Designing a minibinder against Caldisphaera uridine phosphorylase

The target was uridine phosphorylase from Caldisphaera, or possibly one domain of it. Enzymes of this family split uridine into uracil and ribose 1-phosphate.

The target sequence: MKKVYHLDADEVPNRVIIMGDPQRVINLSLLLENPVEISKSRNLFIYKGYYNNKEVALASHGIGGPSAAIVIEELIKLGANVLIRLGTVGSLKKEIDVGDVIIPTGASYWHGGAGLGMYFNNICPPTNPSYDLVYDLIKEINNNQIRYHVGSIFSSDSFYAEKDYIDILIKLNFIGIEMECATLFAISNLRGVKSACSLVTSNNLIKGTKGDYNDVVKRIAKIILNVITSN

The starting design, a minibinder of 89 residues: GDDDDDEQLAKFREFLKDFIQVNRDELKEAIKEIAKDSKDSEKLKKKLDNPEDFVDSFSDEQAKELKELFNNFDDFTFESLALLLLKMA

Predicted complex (target, then binder):
């Protein structure tokens, strides 16, 4: 009898890095010692291995709050208690360039959205990361001389409808827009587990710039691995 | 032991199948850069369309050589993988 319905694994390491793209999961698993596939159904890949002599998993969560909610819930049921999302983000600030990192201190989402609409019985959930993880991420990022920014982000449900809301999101002082951090934060807080996001800026929505950020993704993956294995 | 080494090689073969499947376009581009439109290039590109059969066709020695390439992640390139696969073909 399976513990969960969508992931193939019977258990996972307590330390998990999640990301939307299954290609990134597979490629970054090369950073782990002795990587092994433990889930693949529906392209919900999980690879586990060792980093700094501690067991870690890399897991894909797909696109959007409903998919992320399923994967986050199932990872927690399978033993995860620290979840860090490595993702990409669109910048809503002129000064936040492609390749800069955003470490959110909170995430807003569309009312009833983010896969959260049926969870909280009309109570607006807390959508904050774990302070200790944010502190450790910033400290490690500084030690590696990566430009970073801290602030509030918006987790959108509707990639193609976002254009109509960019001006108001800027006016409301969001620094970035992506699609899954609010889901992660809210569900993690509900289930009493730790979470954070580390987001690489893929484009600047004010300047209209985009560029190659793959080297930064690799550097941030190593930073997240150091943070999640430092205890 | 030898049983532990065999298990690790089997796990690497499964990883390599996944890796080729998700990086097929990048690997085909690297092969094109190295070998242009040669018969070896076209033959290898076709094999990449079925990663399961392609990886299953490797000897244990070939799989170990490929595994060594992946152990050096910071030095890894699609060109280095393409060169090795062309040599094995």
């Amino acid at each position: 009898m399976k513990k969960v319905y969508h992931l193939d694994a019977d258990e996972v390491p307590n330390r998990v890095i999640i990301m939307g793209d299954p290609q990134r999961v597979i490629n970054l698993s090369l950073l782990l010692e002795n990587p092994v596939e433990i889930s693949k159904s529906r392209n919900l890949f999980i690879y586990k291995g060792y980093y700094n002599n501690k067991e870690v998993a890399l897991a894909s969560h797909g696109i959007g709050g409903p998919s992320a909610a399923i994967v986050i819930e199932e990872l927690i049921k399978l033993g995860a208690n620290v979840l860090i999302r490595l993702g990409t983000v669109g910048s809503l600030k002129k000064e936040i360039d492609v390749g800069d990192v955003i470490i959110p201190t909170g995430a807003s989402y569309w009312h009833g959205g983010a896969g959260l609409g049926m969870y909280f019985n009309n109570i607006c959930p807390p959508t904050n990361p774990s302070y200790d993880l944010v502190y450790d991420l910033i400290k490690e990022i500084n030690n590696n001389q990566i430009r970073y920014h801290v602030g509030s982000i918006f987790s959108s449900d509707s990639f193609y409808a976002e254009k109509d809301y960019i001006d108001i999101l800027i006016k409301l002082n969001f620094i970035g827009i992506e699609m899954e951090c609010a889901t992660l934060f809210a569900i993690s807080n509900l289930r009493g587990v730790k979470s954070a996001c580390s987001l690489v800026t893929s484009n600047n929505l004010i300047k209209g710039t985009k560029g190659d950020y793959n080297d930064v993704v690799k550097r941030i993956a190593k930073i997240i691995l150091n943070v999640i294995t430092s205890n | 032991g030898d049983d532990d080494d065999d298990e690790q090689l089997a796990k690497f073969r499964e990883f390599l199948k996944d890796f080729i499947q998700v990086n097929r376009d990048e690997l085909k581009e690297a092969i094109k850069e190295i070998a242009k439109d040669s018969k070896d290039s076209e033959k290898l590109k076709k094999k990449l369309d079925n990663p399961e059969d392609f990886v299953d066709s490797f000897s244990d020695e070939q799989a170990k050589e490929l595994k060594e390439l992946f152990n050096n992640f910071d030095d890894f390139t699609f060109e280095s993988l393409a060169l090795l696969l062309l040599k094995m073909a």

The site centred on a helical stretch of the target carrying Gln23, Ile26, Asn27 and Leu30. It extended across a loop to Val36, Glu37 and Tyr47 in the strands, and also took in Lys218 and Lys222 on another helix. The binder met this surface with its first helix, its fourth helix and the loop that followed.

All the structures and binding effects here came from computation, and none was measured. At each step, a script made one or more replacements in the best design so far, and the variant was compared with that design.

Step 1. The first replacement, F19W, made the binder far less likely to bind, by the model. Phe19, in the binder's first helix, had rested against the target's Ile26 and Asn27. With tryptophan there, the complex could not be modelled with confidence. Both side chains are aromatic, but the indole is larger and has a polar NH, so it may have been a poor fit for this space.

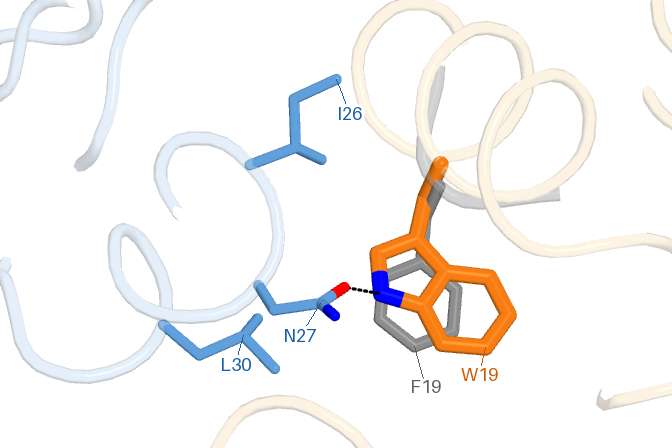
F19W near the target's Ile26, Asn27 and Leu30, with the old side chain in gray, the new one in orange and the target's residues in blue. Throughout, dashed lines are the polar contacts of just the one model drawn; the description keeps to bonds found in a majority of the models.

Step 2. With V22T, predicted binding was much weaker. Val22, a turn further along the same helix, had touched the target's Gln23 and Ile26 and shared a backbone hydrogen bond with Gln23. The variant had no reliable placement. Threonine has nearly the shape of valine but trades a methyl for a hydroxyl, which suggested that polarity was unwelcome beside Ile26.

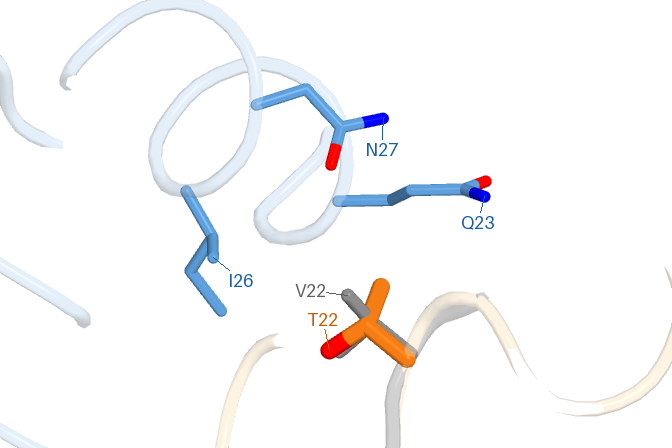
V22T, laid onto the earlier design's pose, with the target's Gln23, Ile26 and Asn27.

Step 3. Next came D18E, and the model rated binding far less likely. Asp18, in the first helix, had lain against the target's Ile26, hydrogen-bonded to Tyr47 and formed a salt bridge with Lys40, despite the like charge of Glu37 nearby. Glutamate left the binding geometry uncertain. Since the charge was unchanged, the extra methylene probably carried the carboxylate out of position.

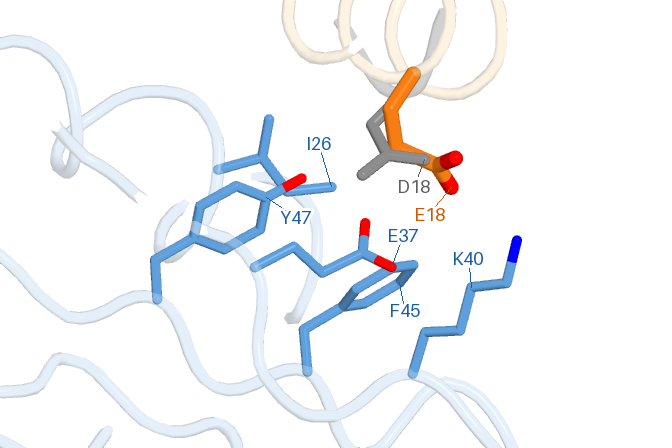
D18E among the target's Ile26, Glu37, Lys40, Phe45 and Tyr47.

Step 4. F15L and F73E, made together, weakened predicted binding. Phe15, in the first helix, had nestled against the target's Ile26, Leu30 and Tyr47, while Phe73, in the loop after the fourth helix, had covered Leu30 and Leu31. No dependable complex emerged. A smaller side chain at one spot and a charge facing leucines at the other could each have been costly, and this step could not separate them.

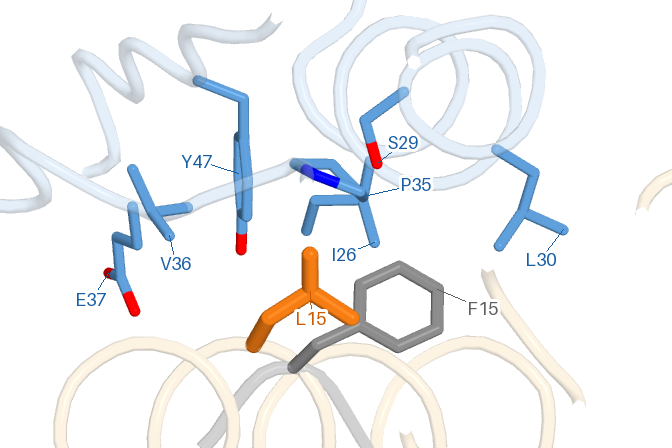
F15L with the target's Ile26, Ser29, Leu30, Pro35, Val36, Glu37 and Tyr47.

Step 5. After F70Y, the binder was less likely to bind, by the model. Phe70, in the fourth helix, had leaned on the target's Leu30, and the tyrosine variant could not be docked convincingly. The only addition was a hydroxyl at the tip of the ring, which may have lacked either room or a hydrogen-bonding partner.

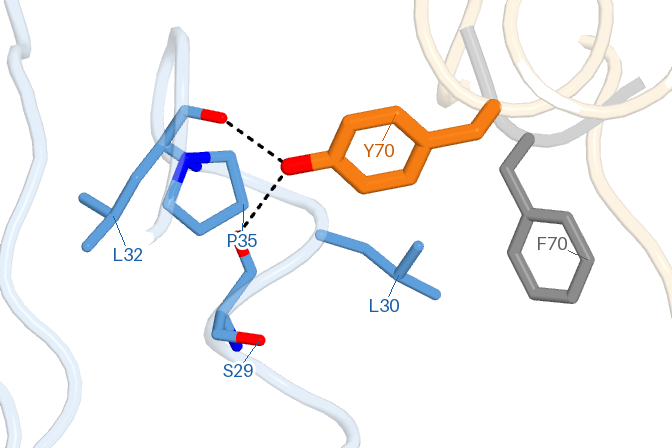
F70Y beside the target's Ser29, Leu30, Leu32 and Pro35.

Step 6. The pair D18W and N23V left predicted binding far weaker, with no trustworthy arrangement of the two proteins. Tryptophan removed the carboxylate with which the binder's Asp18 had engaged the target's Tyr47 and Lys40. Valine removed the amide through which the binder's Asn23, also in the first helix, had hydrogen-bonded to the target's Gln23 and Asn27. Either loss might have been enough.

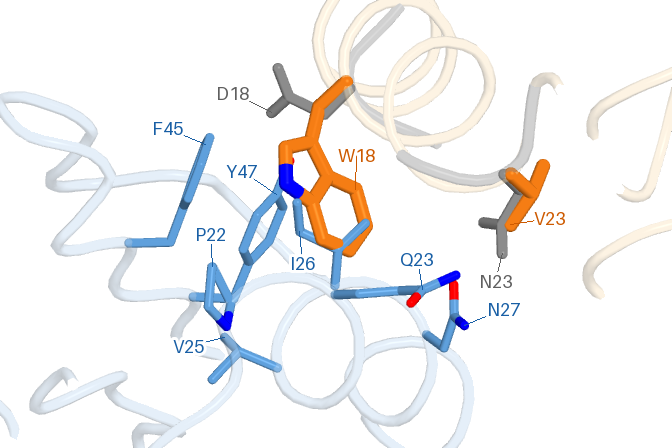
D18W and N23V, laid onto the earlier design's pose, with the target's Pro22, Gln23, Val25, Ile26, Asn27, Phe45 and Tyr47.

Step 7. L69I made the binder more likely to bind, by the model. Position 69, in the fourth helix, had no lasting contact with the target as either leucine or isoleucine. Nearby, however, the binder's Phe73 now reached the target's Leu28. Moving the side chain's branch closer to the backbone may have adjusted how the helix and its loop sat, an indirect effect that the contacts could only hint at. This became the best design so far.

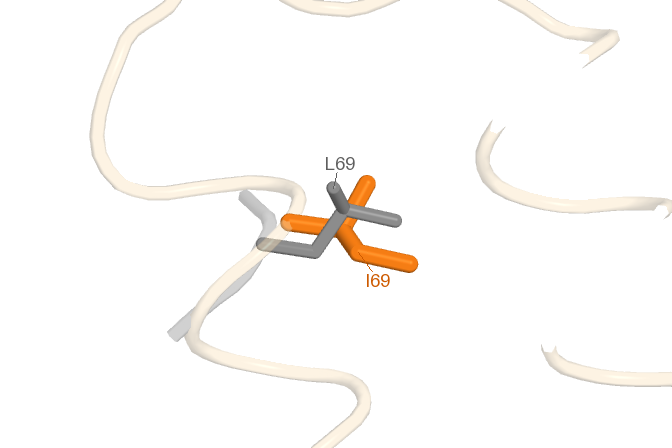
L69I, with no target residue close enough to be drawn.

Step 8. When D74V was added, predicted binding became much weaker. Asp74, next to Phe73 in the binder's loop, had formed a salt bridge with the target's Lys222. Valine has no charge to offer a lysine, and the variant's position on the target was left in doubt. The ion pair seemed to help secure this end of the interface.

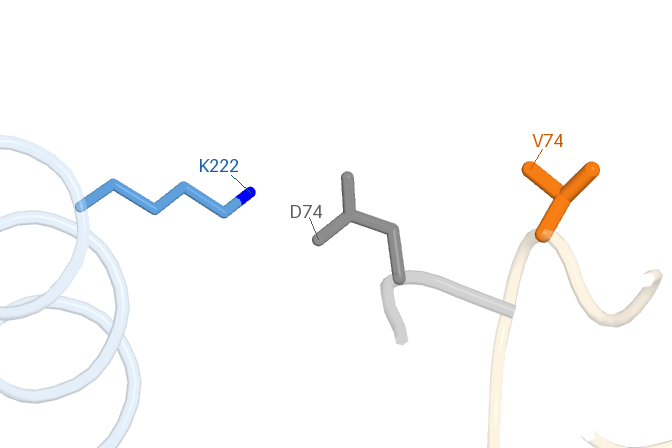
D74V, laid onto the earlier design's pose, with the target's Lys222.

Step 9. Combining F70Y with F73M made binding far less likely, by the model, and gave no credible complex. The binder's Phe70 had touched the target's Leu30, and Phe73 by now lay against Leu28, Leu30, Leu31, Lys218 and Lys222. Methionine is hydrophobic but lacks a broad, flat face to spread over such a patch. Because F70Y had already been unfavorable alone, methionine's share of the loss was uncertain.

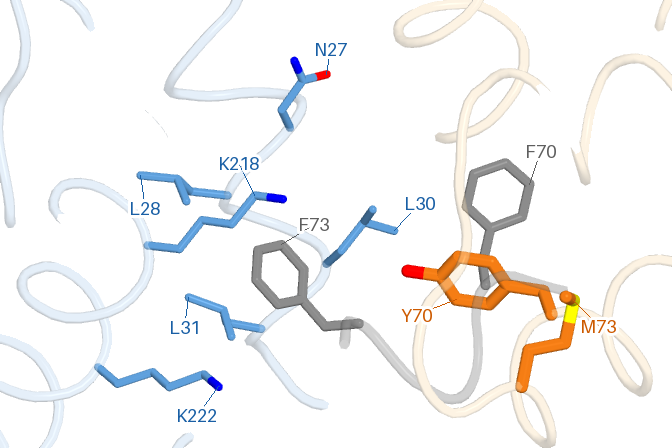
F70Y and F73M, laid onto the earlier design's pose, with the target's Asn27, Leu28, Leu30, Leu31, Lys218 and Lys222.

Step 10. Predicted binding was far weaker with F19M. In the best design so far, Phe19 had sat against the target's Ile26, and with methionine the model found no convincing placement. A larger ring and a flexible chain had now both fared badly here, which pointed to a need for the particular size and shape of phenylalanine.

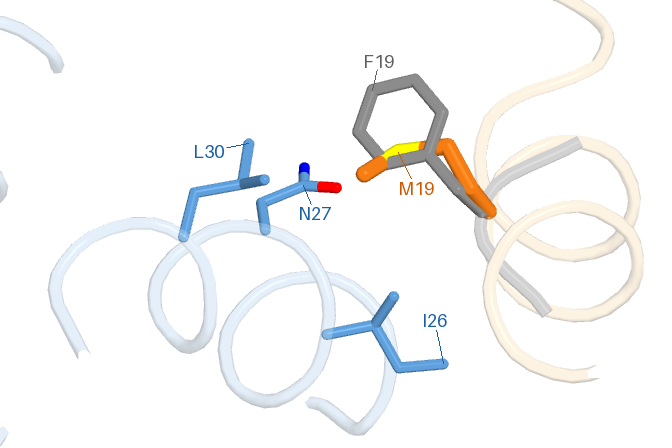
F19M near the target's Ile26, Asn27 and Leu30.

Step 11. V22M with F73L gave a binder that was less likely to bind, by the model. Met22 preserved valine's contacts with the target's Gln23 and Ile26, including the backbone hydrogen bond, and extended to Pro22. Leu73, by contrast, had no persistent contact with the leucines and lysines that the ring had covered. Elsewhere, the binder's Phe19 picked up the target's Asn27, while Asp18 slipped off Ile26. The vacated patch at position 73 was a plausible cause, though neither replacement was tested alone.

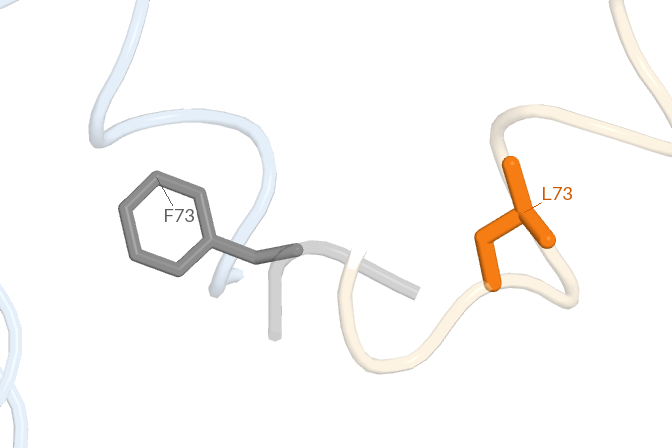
F73L, with the old binder laid onto the new pose and no target residue close enough to be drawn.

Step 12. Two replacements early in the first helix, Q8R and K11N, strengthened predicted binding. Gln8 had hydrogen-bonded to the target's Asn34, and arginine kept that bond while also lying against the residue. Asn11 touched the target's Val36, as lysine had. Arginine's longer side chain may have fitted this edge more snugly, or a short neutral residue may have suited Val36 better. The credit could not be divided, and both were carried forward.

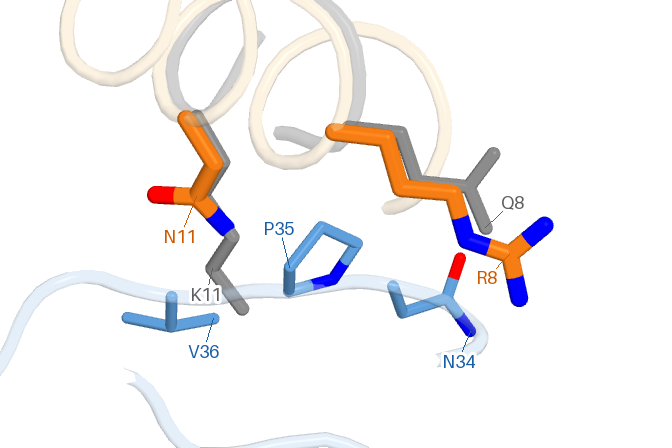
K11N and Q8R with the target's Asn34, Pro35 and Val36.

Step 13. On its own, F15L made binding less likely, by the model. Leucine held on to the target's Leu30 and Tyr47 and picked up Ser29 and Pro35, but no longer reached Ile26. The binder's Phe19 gained Leu30, while Arg8 lost its hydrogen bond to Asn34 and Asp18 lost a contact with Phe45. The ring apparently spanned this hydrophobic patch in a way that a smaller side chain could not.

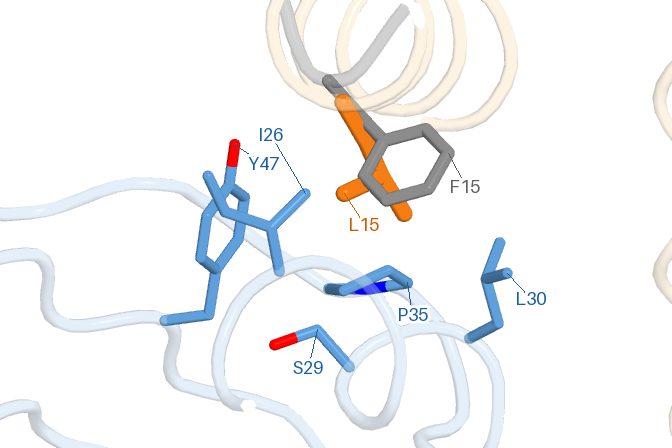
F15L with the target's Ile26, Ser29, Leu30, Pro35 and Tyr47.

Step 14. With E14T, predicted binding was stronger. Glu14, in the binder's first helix, had placed its negative charge close to the target's Glu37. Threonine, short and neutral, settled against that same residue. Relief of charge repulsion was the likeliest explanation, and the variant became the best design so far.

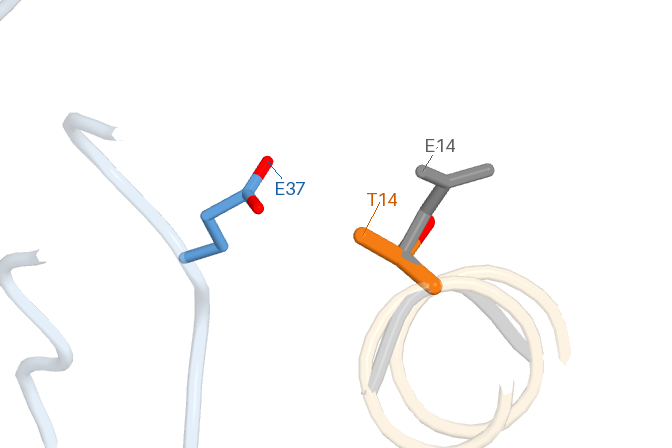
E14T beside the target's Glu37.

Step 15. F15V and V22L together made the binder far less likely to bind, by the model. Val15 touched the target's Pro35 and Tyr47 but fell short of Ile26 and Leu30, whereas Leu22 retained the contacts valine had made. The binder's Phe19 gained Asn27 and Leu30, and Asp18 again parted from Phe45. The pattern echoed step 13 and cast suspicion on the shrinking of position 15, without clearing V22L.

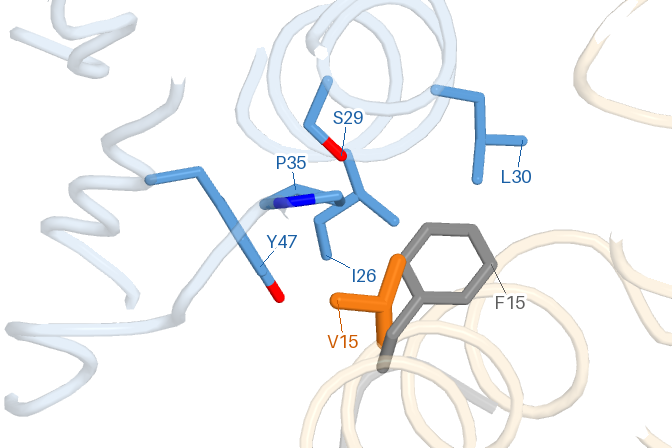
F15V with the target's Ile26, Ser29, Leu30, Pro35 and Tyr47.

Step 16. D74V, now made in the newer background, left predicted binding much weaker. The salt bridge to the target's Lys222 vanished, and valine found no stable contact in its place. The binder's neighboring Phe73 also let go of Leu28. Together with step 8, this suggested that the aspartate helped hold the loop against the target.

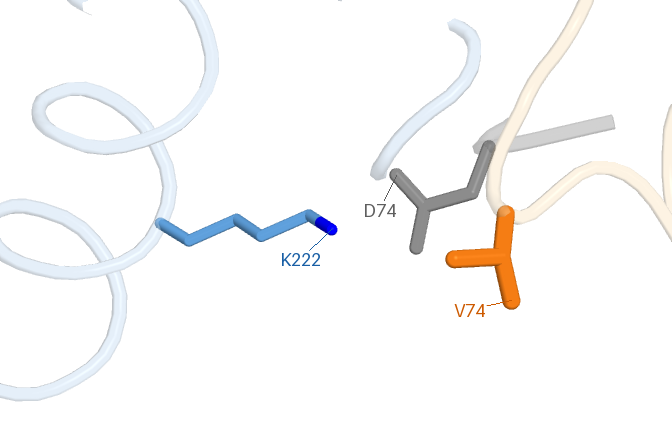
D74V with the target's Lys222.

Step 17. F54W left predicted binding essentially unchanged. Position 54 lay in the binder's third helix, where neither ring made consistent contact with the target. The binder's Asp18 regained a salt bridge with the target's Lys40, but this brought no clear benefit, and the replacement was not kept.

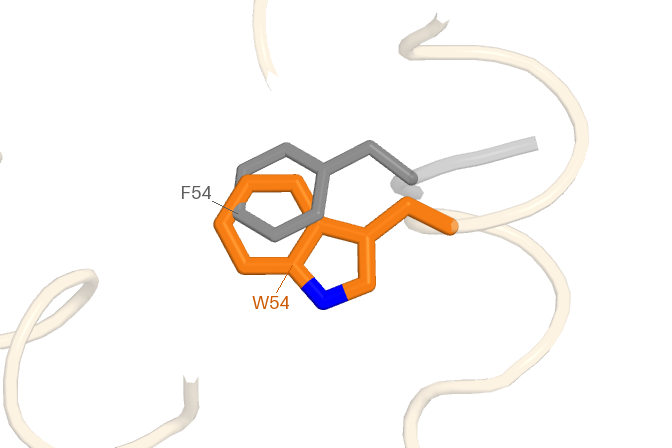
F54W, with no target residue close enough to be drawn.

Step 18. With D18I and F70M, the binder was less likely to bind, by the model. Ile18 still touched the target's Ile26 and removed the like charge near Glu37, but gave up Phe45 and the hydrogen bond to Tyr47. Met70 stayed against Leu30. Along the first helix, Asn11 gained a hydrogen bond to Asn34 and Phe15 reached Ser29 and Pro35, while Thr14 left Glu37, Phe19 left Ile26, and Glu26 lost its hydrogen bond to the target's Gln23. The helix may have shifted without its tie to Tyr47, although F70M could also have contributed.

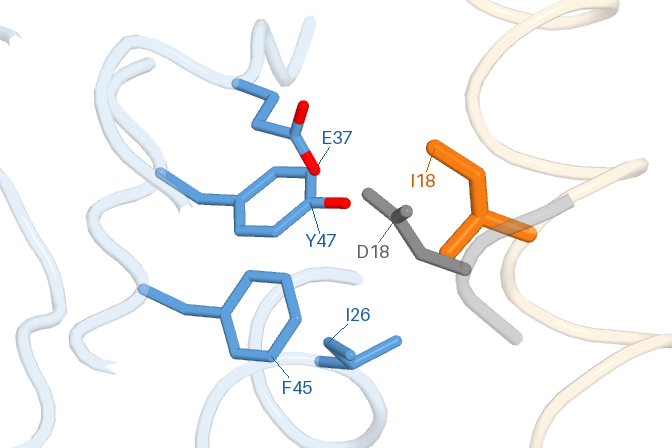
D18I among the target's Ile26, Glu37, Phe45 and Tyr47.

The best design overall was the one from step 14, carrying Q8R, K11N, E14T and L69I. Its predicted binding was far stronger than that of the starting design, and its interface was modelled with confidence.

The final sequence: GDDDDDERLANFRTFLKDFIQVNRDELKEAIKEIAKDSKDSEKLKKKLDNPEDFVDSFSDEQAKELKEIFNNFDDFTFESLALLLLKMA

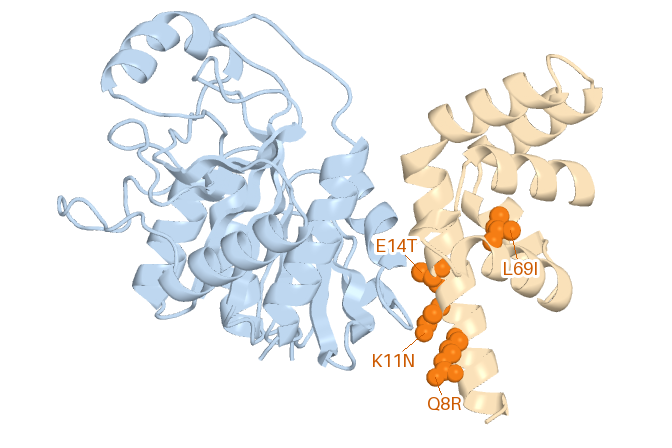
The whole final complex, with the target in pale blue, the binder in pale orange and the side chains that differ from the start as orange spheres.

What, then, did this target want from a binder? The predictions favored a hydrophobic center, with the binder's Phe15, Phe19, Val22 and Phe70 covering the target's Ile26, Leu30 and Tyr47. They went against a smaller residue at 15, tryptophan or methionine at 19, and a hydroxyl at 22 or 70. Phe73, spread over the target's leucines and lysines, also appeared important, though it was never replaced alone.

Around that center, the predictions favored well-placed polar groups: a short carboxylate at binder position 18 for the target's Tyr47, and another at 74 for Lys222. The binder's Asn23 and Glu26 supplied hydrogen bonds to the target's Gln23, though their separate worth was untested. The modelled gains came at the margins, from Arg8 and Asn11 as a pair, from Ile69 just outside the interface, and from neutral Thr14 in place of an acid facing the target's Glu37. Overall, the predictions favored keeping the central rings and both aspartates while refining the residues around them.